Engineer: The target is a STAS domain-containing protein from Streptomycetaceae.

Target sequence: MTSARPAAGLGVSALAGRPGLRLWGEIGLRTSRTWAGALESLPGLGGSARCVYLELSGVTFVDVAGATALALTAQGLDGGRRIIVHRPPPSLCRTLEMFWSDLAGIEVTA

Starting minibinder: SEMERVVGEFIEAAKELKKEVSKIGATEAADLLQELIEVLEENADLEELIRITKKIKKIFSKSKGFSKKSQKLLVEVASKLDQVMKLKAEAANN

Predicted structure:
């Protein structure tokens, strides 16, 4: 249960008990491929489940490009589906509120 | 310099995105991308880059008509903005 100290990378694992992913580390230039891969897999998790989950409590930073990629992924979901983003870093919250406030496919939770 | 390299890459990403959005007649996005290129070529004023990029993202947020290629290019444009912001912040601390 003890997690290793996150490197300057980005770790990804499946959530237990619900469709989604847990991530830890940083979402930025060096990890953009890992983030893109995680986002590409996300819509297929849980089949037709209404919600898919991103657990970001281990993520310390999300750059503007990373927030943009998440928003575009959510925009591309089938109607009625949402991404539930748990405990995102403040930078992600600000970017989503600033640029993507009308986007119905994302719900941020503390 | 690293700033010159990043600005050049930013210009190229913006030009490529402009080409893609023009293919579908997204004239407002194309005009904003042209304005972004012009700011980058002049002095890359950060407040102007942020303002213009915000408007472009708003257009994307209101439409599902943009291709996957256009979406990936928008992410690249956002990445170049991130890099310019970092470099300008570092320069301001000297």
């Amino acid at each position: 249960m003890t997690s290793a100290r996150p490197a300057a990378g980005l770790g990804v694992s499946a959530l237990a008990g619900r469709p989604g992913l847990r991530l830890w580390g940083e979402i930025g230039l060096r990890t953009s491929r890992t983030w893109a891969g995680a986002l590409e897999s996300l819509p297929g998790l849980g089949g037709s489940a209404r919600c898919v989950y991103l657990e970001l409590s281990g993520v310390t930073f999300v750059d503007v490009a990373g927030a943009t990629a998440l928003a575009l992924t959510a925009q591309g979901l089938d109607g009625g589906r949402r991404i539930i983003v748990h405990r995102p870093p403040p930078s992600l919250c600000r970017t989503l509120e600033m640029f993507w406030s009308d986007l119905a496919g994302i719900e941020v939770t503390a | 310099s690293e700033m010159e390299r990043v600005v050049g890459e930013f210009i190229e990403a913006a030009k490529e995105l402009k080409k893609e959005v023009s293919k579908i007649g997204a004239t407002e996005a194309a005009d904003l991308l042209q304005e972004l290129i012009e700011v980058l070529e002049e002095n890359a004023d950060l407040e102007e880059l942020i303002r213009i990029t915000k408007k472009i993202k708003k257009i994307f947020s209101k439409s599902k008509g943009f291709s996957k290629k256009s979406q990936k290019l928008l992410v690249e444009v956002a990445s170049k903005l991130d890099q310019v912001m970092k470099l300008k912040a570092e320069a301001a601390n000297n």

Analyst: All the structures and outcomes here are computed, and none has been confirmed by experiment.

Engineer: The first round is K62G. The binder's K62, at the end of helix 3, only grazes target Q75. Is this variant expected to outperform the starting design?

Analyst: Yes, by a wide margin in the predictions, so it becomes the working design. G62 makes no lasting contact with the target, so the interface doesn't explain the gain. Glycine can adopt backbone angles that suit the end of a helix, and it may ease the turn into the following loop.

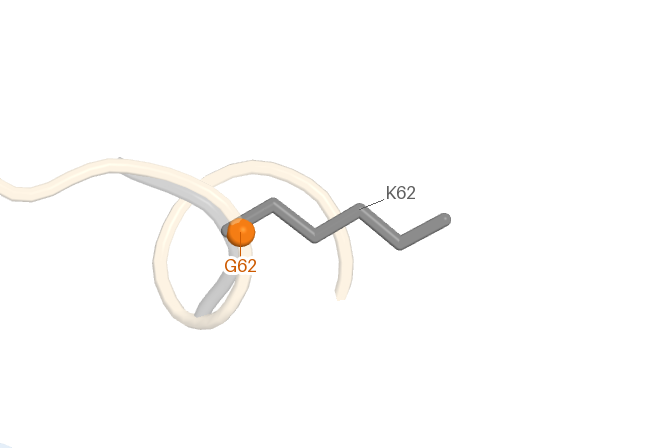
K62G with no target residue near enough to draw; close-ups show the old side chain in gray, the new in orange and any target residues in blue. Throughout, dashed lines are the polar contacts of just the one model drawn; the text goes by what most predictions agree on, which may be fewer bonds.

Engineer: The binder's L49, also in helix 3, has no lasting contact with the target. Should L49M be carried forward?

Analyst: No, it seems to undermine predicted binding badly. M49 doesn't engage the target either, so the cause is probably indirect. The branched leucine may support the binder's own fold better than a flexible methionine.

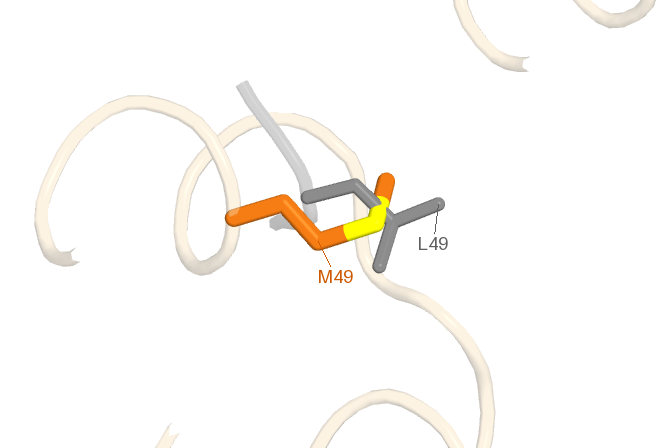
L49M, with no target residue close enough to show.

Engineer: F60 in the binder's helix 3 makes a backbone hydrogen bond to target Q75. Does modelled binding drop with F60M?

Analyst: Yes, steeply, and the binder can no longer be placed reliably on the target. Methionine offers the same backbone groups, so I infer that the aromatic ring matters, perhaps by holding this end of the helix in position.

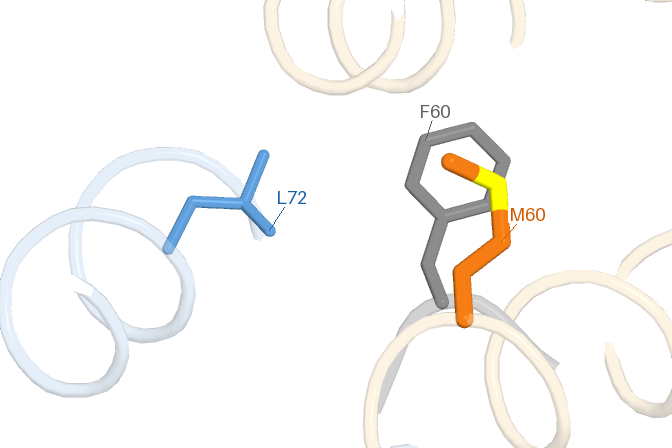
F60M beside target L72.

Engineer: In helix 4, the binder's A78 rests against target V64 and A65. Does A78Y weaken or strengthen the association?

Analyst: It is predicted to weaken it greatly, leaving no trustworthy arrangement of the complex. Alanine lets two helices approach closely, and there is probably no room between them for a tyrosine ring.

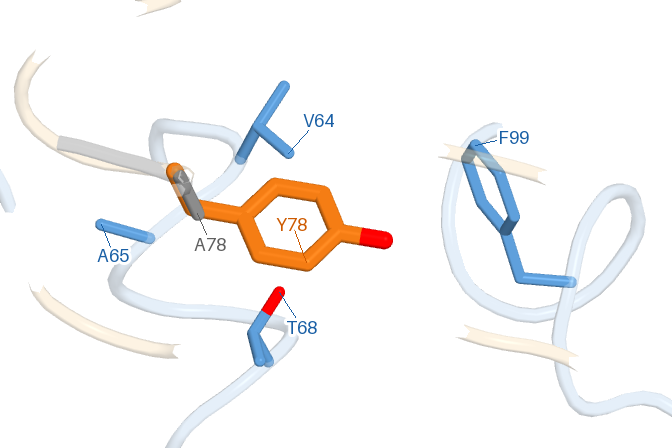
A78Y overlaid on the earlier pose, with target V64, A65, T68 and F99.

Engineer: T53 in the binder's helix 3 makes no persistent target contact. Is T53I an improvement over the working design?

Analyst: Yes, a clear predicted improvement, and we keep it. I53 now lies against target F99. Isoleucine retains threonine's branched shape but replaces the hydroxyl with a longer hydrocarbon arm, which plausibly reaches the ring and gives it a nonpolar partner.

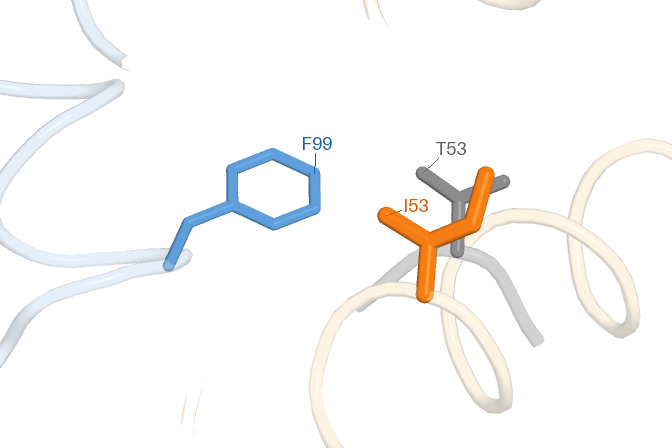
T53I beside target F99.

Engineer: The binder's D82, in helix 4, touches target D63 and V64 and hydrogen bonds to the backbone of V64 and A65. It also shares the negative charge of the nearby D63. How does D82F fare?

Analyst: Far worse in the predictions, with no dependable binding arrangement. Phenylalanine removes the like-charge pairing but cannot accept those hydrogen bonds. Backbone NH groups at the start of a helix need acceptors, and supplying them likely outweighs the repulsion.

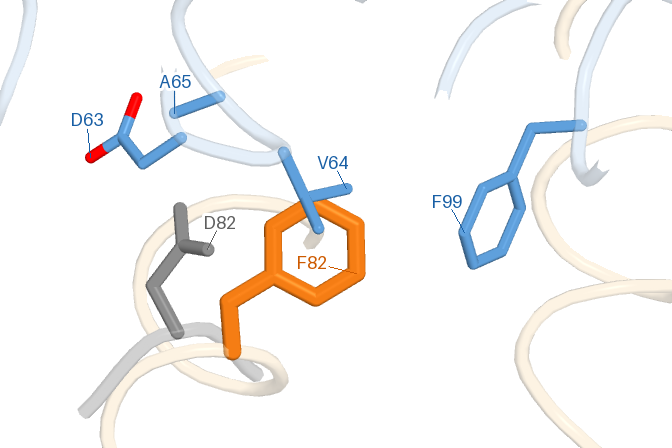
D82F overlaid on the earlier pose, with target D63, V64, A65 and F99.

Engineer: Back to the binder's A78, against target V64 and A65. Would A78K outperform the working design?

Analyst: No, it is predicted to fall far short, and where the binder sits becomes uncertain. Lysine is more flexible than tyrosine but still much larger than alanine. Crowding would explain both results, and burying a charge could add to the cost.

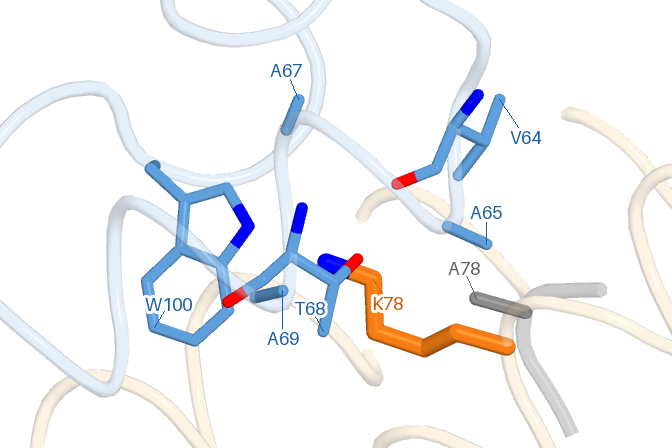
A78K overlaid on the earlier pose, with target residues including V64, A65 and T68.

Engineer: V75 in the binder's helix 4 leans on target A69. Should we adopt V75L?

Analyst: No, predicted binding suffers heavily, and no convincing complex emerges. Leucine is also hydrophobic, so shape is the likelier problem. It branches farther from the backbone and may not fit the space that valine fills.

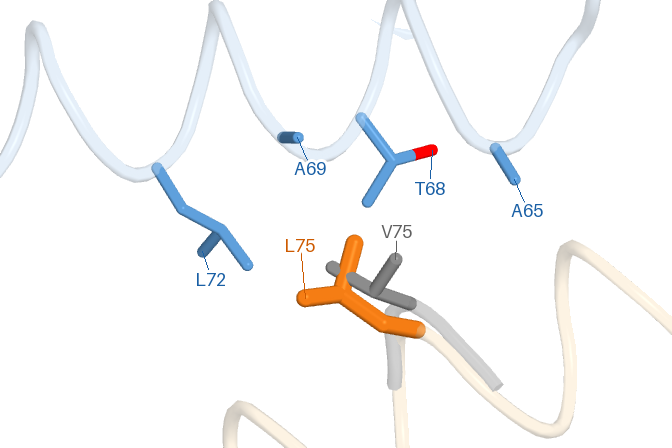
V75L with target A65, T68, A69 and L72.

Engineer: Take that same valine against target A69 and make it smaller, with V75A. Does binding drop?

Analyst: Yes, the predicted drop is large, and again the binder has no reliable placement. Alanine probably leaves a gap over A69. With losses in both directions, this position seems to need something very near valine's size and shape.

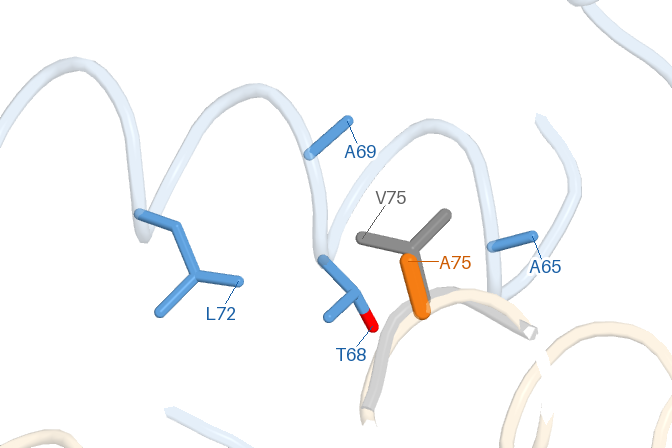
V75A overlaid on the earlier pose, with target A65, T68, A69 and L72.

Engineer: The binder's neighboring L74 sits against target T68 and L72. Does L74A weaken or strengthen the association?

Analyst: It weakens it sharply in the model. A74 hardly reaches either residue. The binder's K57 also stops packing against T68, and its S63 loses a backbone hydrogen bond to target Q75. The leucine's bulk seems to seat the surrounding interface as well as making its own contacts.

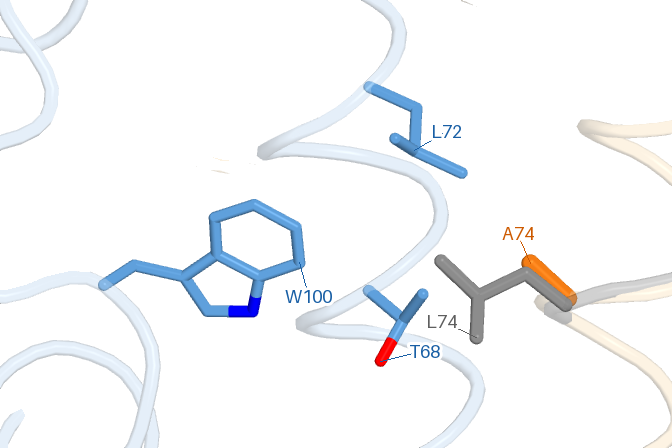
L74A with target T68, L72 and W100.

Engineer: K54 in the binder's helix 3 lies along target M98 and F99. Is K54F an improvement?

Analyst: No, it's a predicted step backward. F54 touches the same two residues, so the contacts don't account for the loss. A long, flexible chain with a charged tip may suit this spot better than a rigid ring, even beside hydrophobic partners.

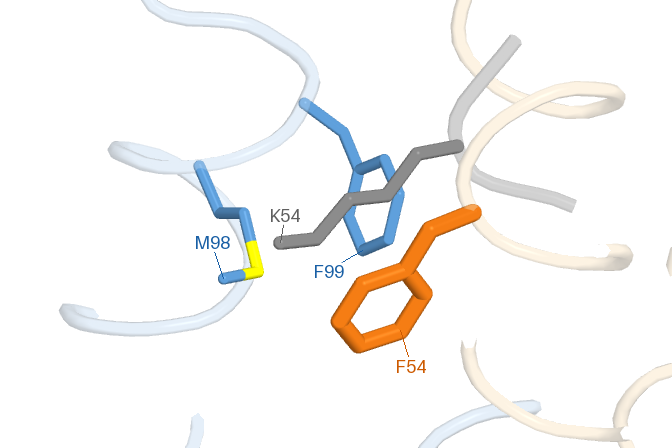
K54F with target M98 and F99.

Engineer: Return to the binder's D82, which sits near target D63 and bonds to the backbone of V64 and A65. How does D82E compare with the working design?

Analyst: It fares much worse computationally, and the complex is left unresolved. Glutamate keeps the charge but adds a methylene, which probably moves the carboxylate out of position. Taken with D82F, this suggests that both aspartate's acceptor atoms and its short reach matter.

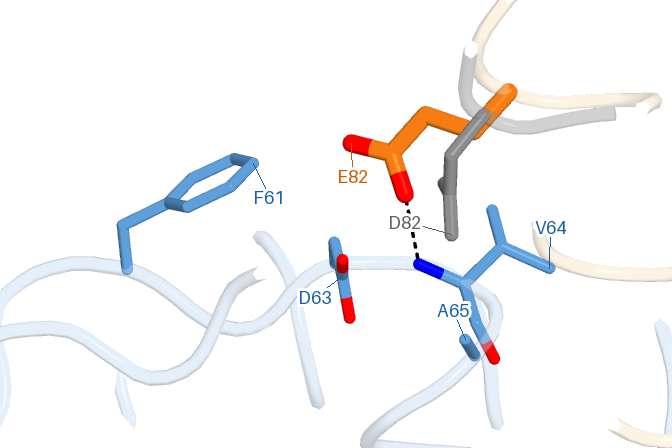
D82E overlaid on the earlier pose, with target F61, D63, V64 and A65.

Engineer: The binder's K57, in helix 3, hydrogen bonds to target T68 and packs against T68, F99 and W100. Does K57M outperform the working design?

Analyst: Yes, the predicted gain is large, and it joins K62G and T53I in the working design. M57 gives up the hydrogen bond but still touches all three residues. The binder's K58 also gains a salt bridge to target D102, and its L74 now reaches target W100. Methionine has similar length without the charge, so it likely settles more comfortably beside the two aromatic rings.

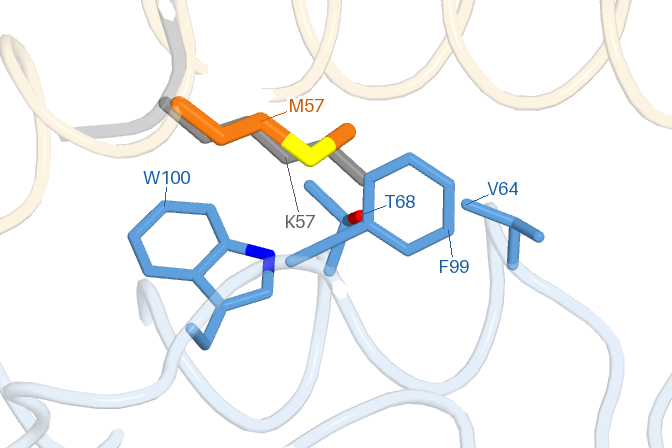
K57M with target V64, T68, F99 and W100.

Engineer: With the binder's L74 now against target T68 and W100, should L74F go in?

Analyst: No, it appears to reduce predicted binding. F74 keeps T68 but loses W100, and the binder's M57 comes away from T68. Alanine seemed too small here, and a flat ring may be too bulky to share the space with M57.

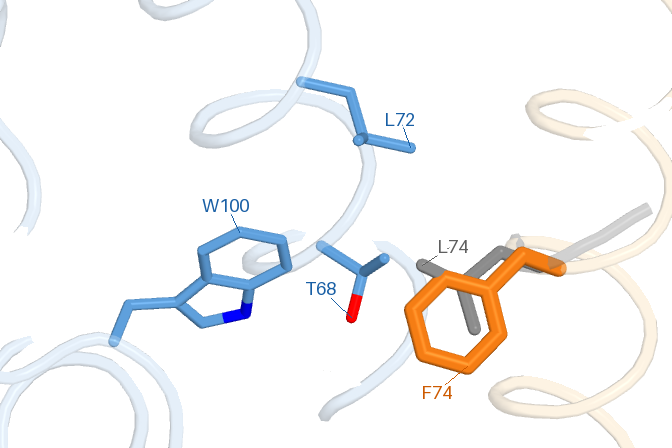
L74F with target T68, L72 and W100.

Engineer: Consider A78L, again at the binder alanine facing target V64 and A65. Does binding drop?

Analyst: Yes, the model shows a severe drop. L78 keeps both contacts and adds target T68, but the binder loses M57's packing on T68, K58's salt bridge to D102 and S63's backbone hydrogen bond to Q75. As with tyrosine and lysine, extra bulk probably pushes the binder out of place, so a local contact comes at the expense of others.

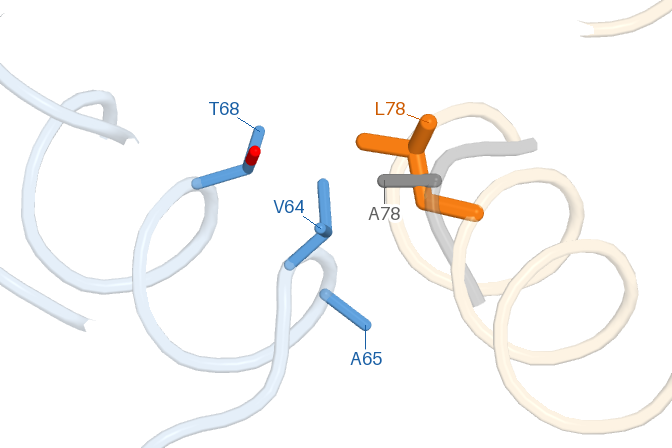
A78L with target V64, A65 and T68.

Engineer: The binder's K54 still lies along target M98 and F99. Does K54R weaken or strengthen the association?

Analyst: Neither, as far as the predictions show, so lysine stays. R54 keeps both contacts and adds a hydrogen bond to the backbone of M98, with no evident benefit. Since phenylalanine did worse, the position seems to prefer a long, positively charged side chain.

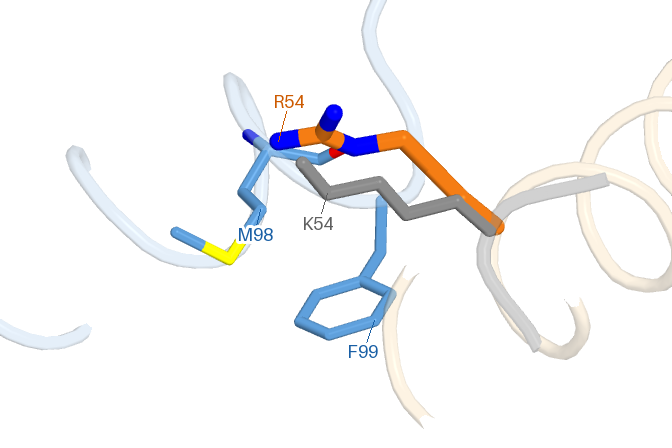
K54R with target M98 and F99.

Engineer: L81 in the binder's helix 4 touches target F99. Is L81F an improvement?

Analyst: No, predicted binding is on par, and we keep leucine. F81 holds on to F99 and also reaches target V64. There appears to be room for a larger hydrophobic residue, though filling it brings no clear advantage.

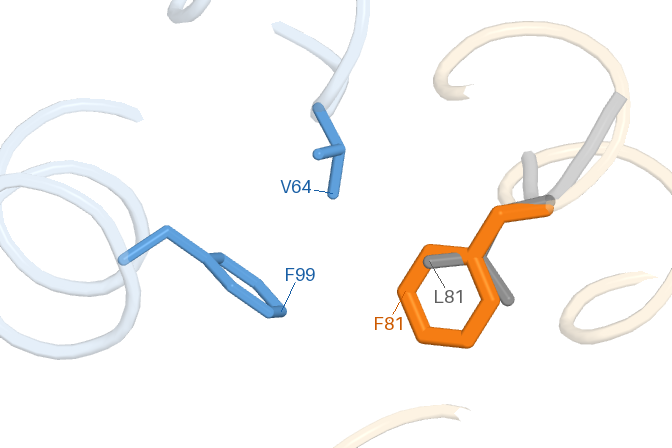
L81F with target V64 and F99.

Engineer: S63, in the binder's loop between helices 3 and 4, makes a backbone hydrogen bond to target Q75. How does S63Y fare?

Analyst: About equally in the predictions, so it isn't carried forward. Y63 only brushes Q75, and the hydrogen bond is gone. That bond may be dispensable by itself, perhaps because the backbone of the binder's F60 and S61 can also engage Q75.

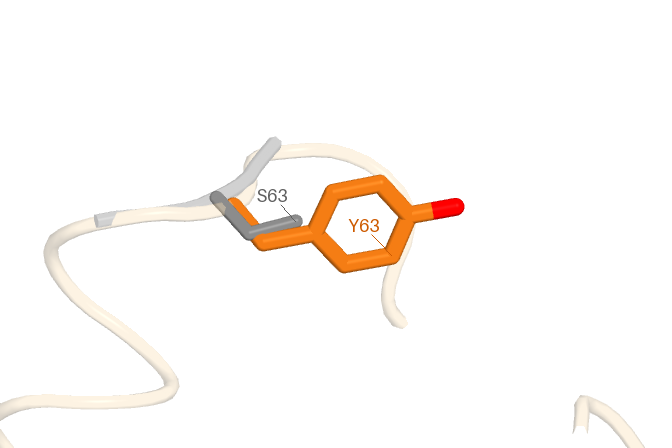
S63Y, with no target residue near enough to draw.

Engineer: Which design comes out best overall?

Analyst: The one carrying T53I, K57M and K62G. It is predicted to bind far better than the starting design, and its interface is modelled with confidence.

Final sequence: SEMERVVGEFIEAAKELKKEVSKIGATEAADLLQELIEVLEENADLEELIRIIKKIMKIFSGSKGFSKKSQKLLVEVASKLDQVMKLKAEAANN

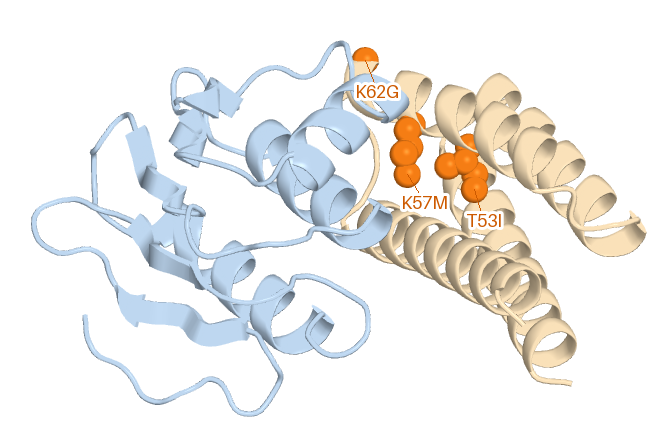
The final complex, with the target in pale blue, the binder in pale orange and side chains that differ from the start as orange spheres.

Engineer: What does this target want from a binder?

Analyst: The predictions favor two helices with different jobs. Binder helix 3 covers the target's hydrophobic patch at M98, F99 and W100, preferring nonpolar I53 and M57 to the threonine and lysine they replace. Beside them, it favors lysine or arginine over phenylalanine at 54, while K58 pairs with target D102. At the helix's end, the backbone bonds to target Q75, with an aromatic ring preferred at 60 and glycine at 62.

Binder helix 4 needs a close fit to the target helix running from V64 to L72. The predictions favor leucine at 74, valine at 75, a small alanine at 78 and aspartate at 82 to meet the backbone of target V64 and A65. Binder positions 63 and 81 tolerate the larger rings tried there.

They argue against adding bulk at 78, resizing 74 or 75, or replacing D82 merely because a like charge is nearby. They also favor keeping the binder's L49, which matters despite making no lasting contact with the target.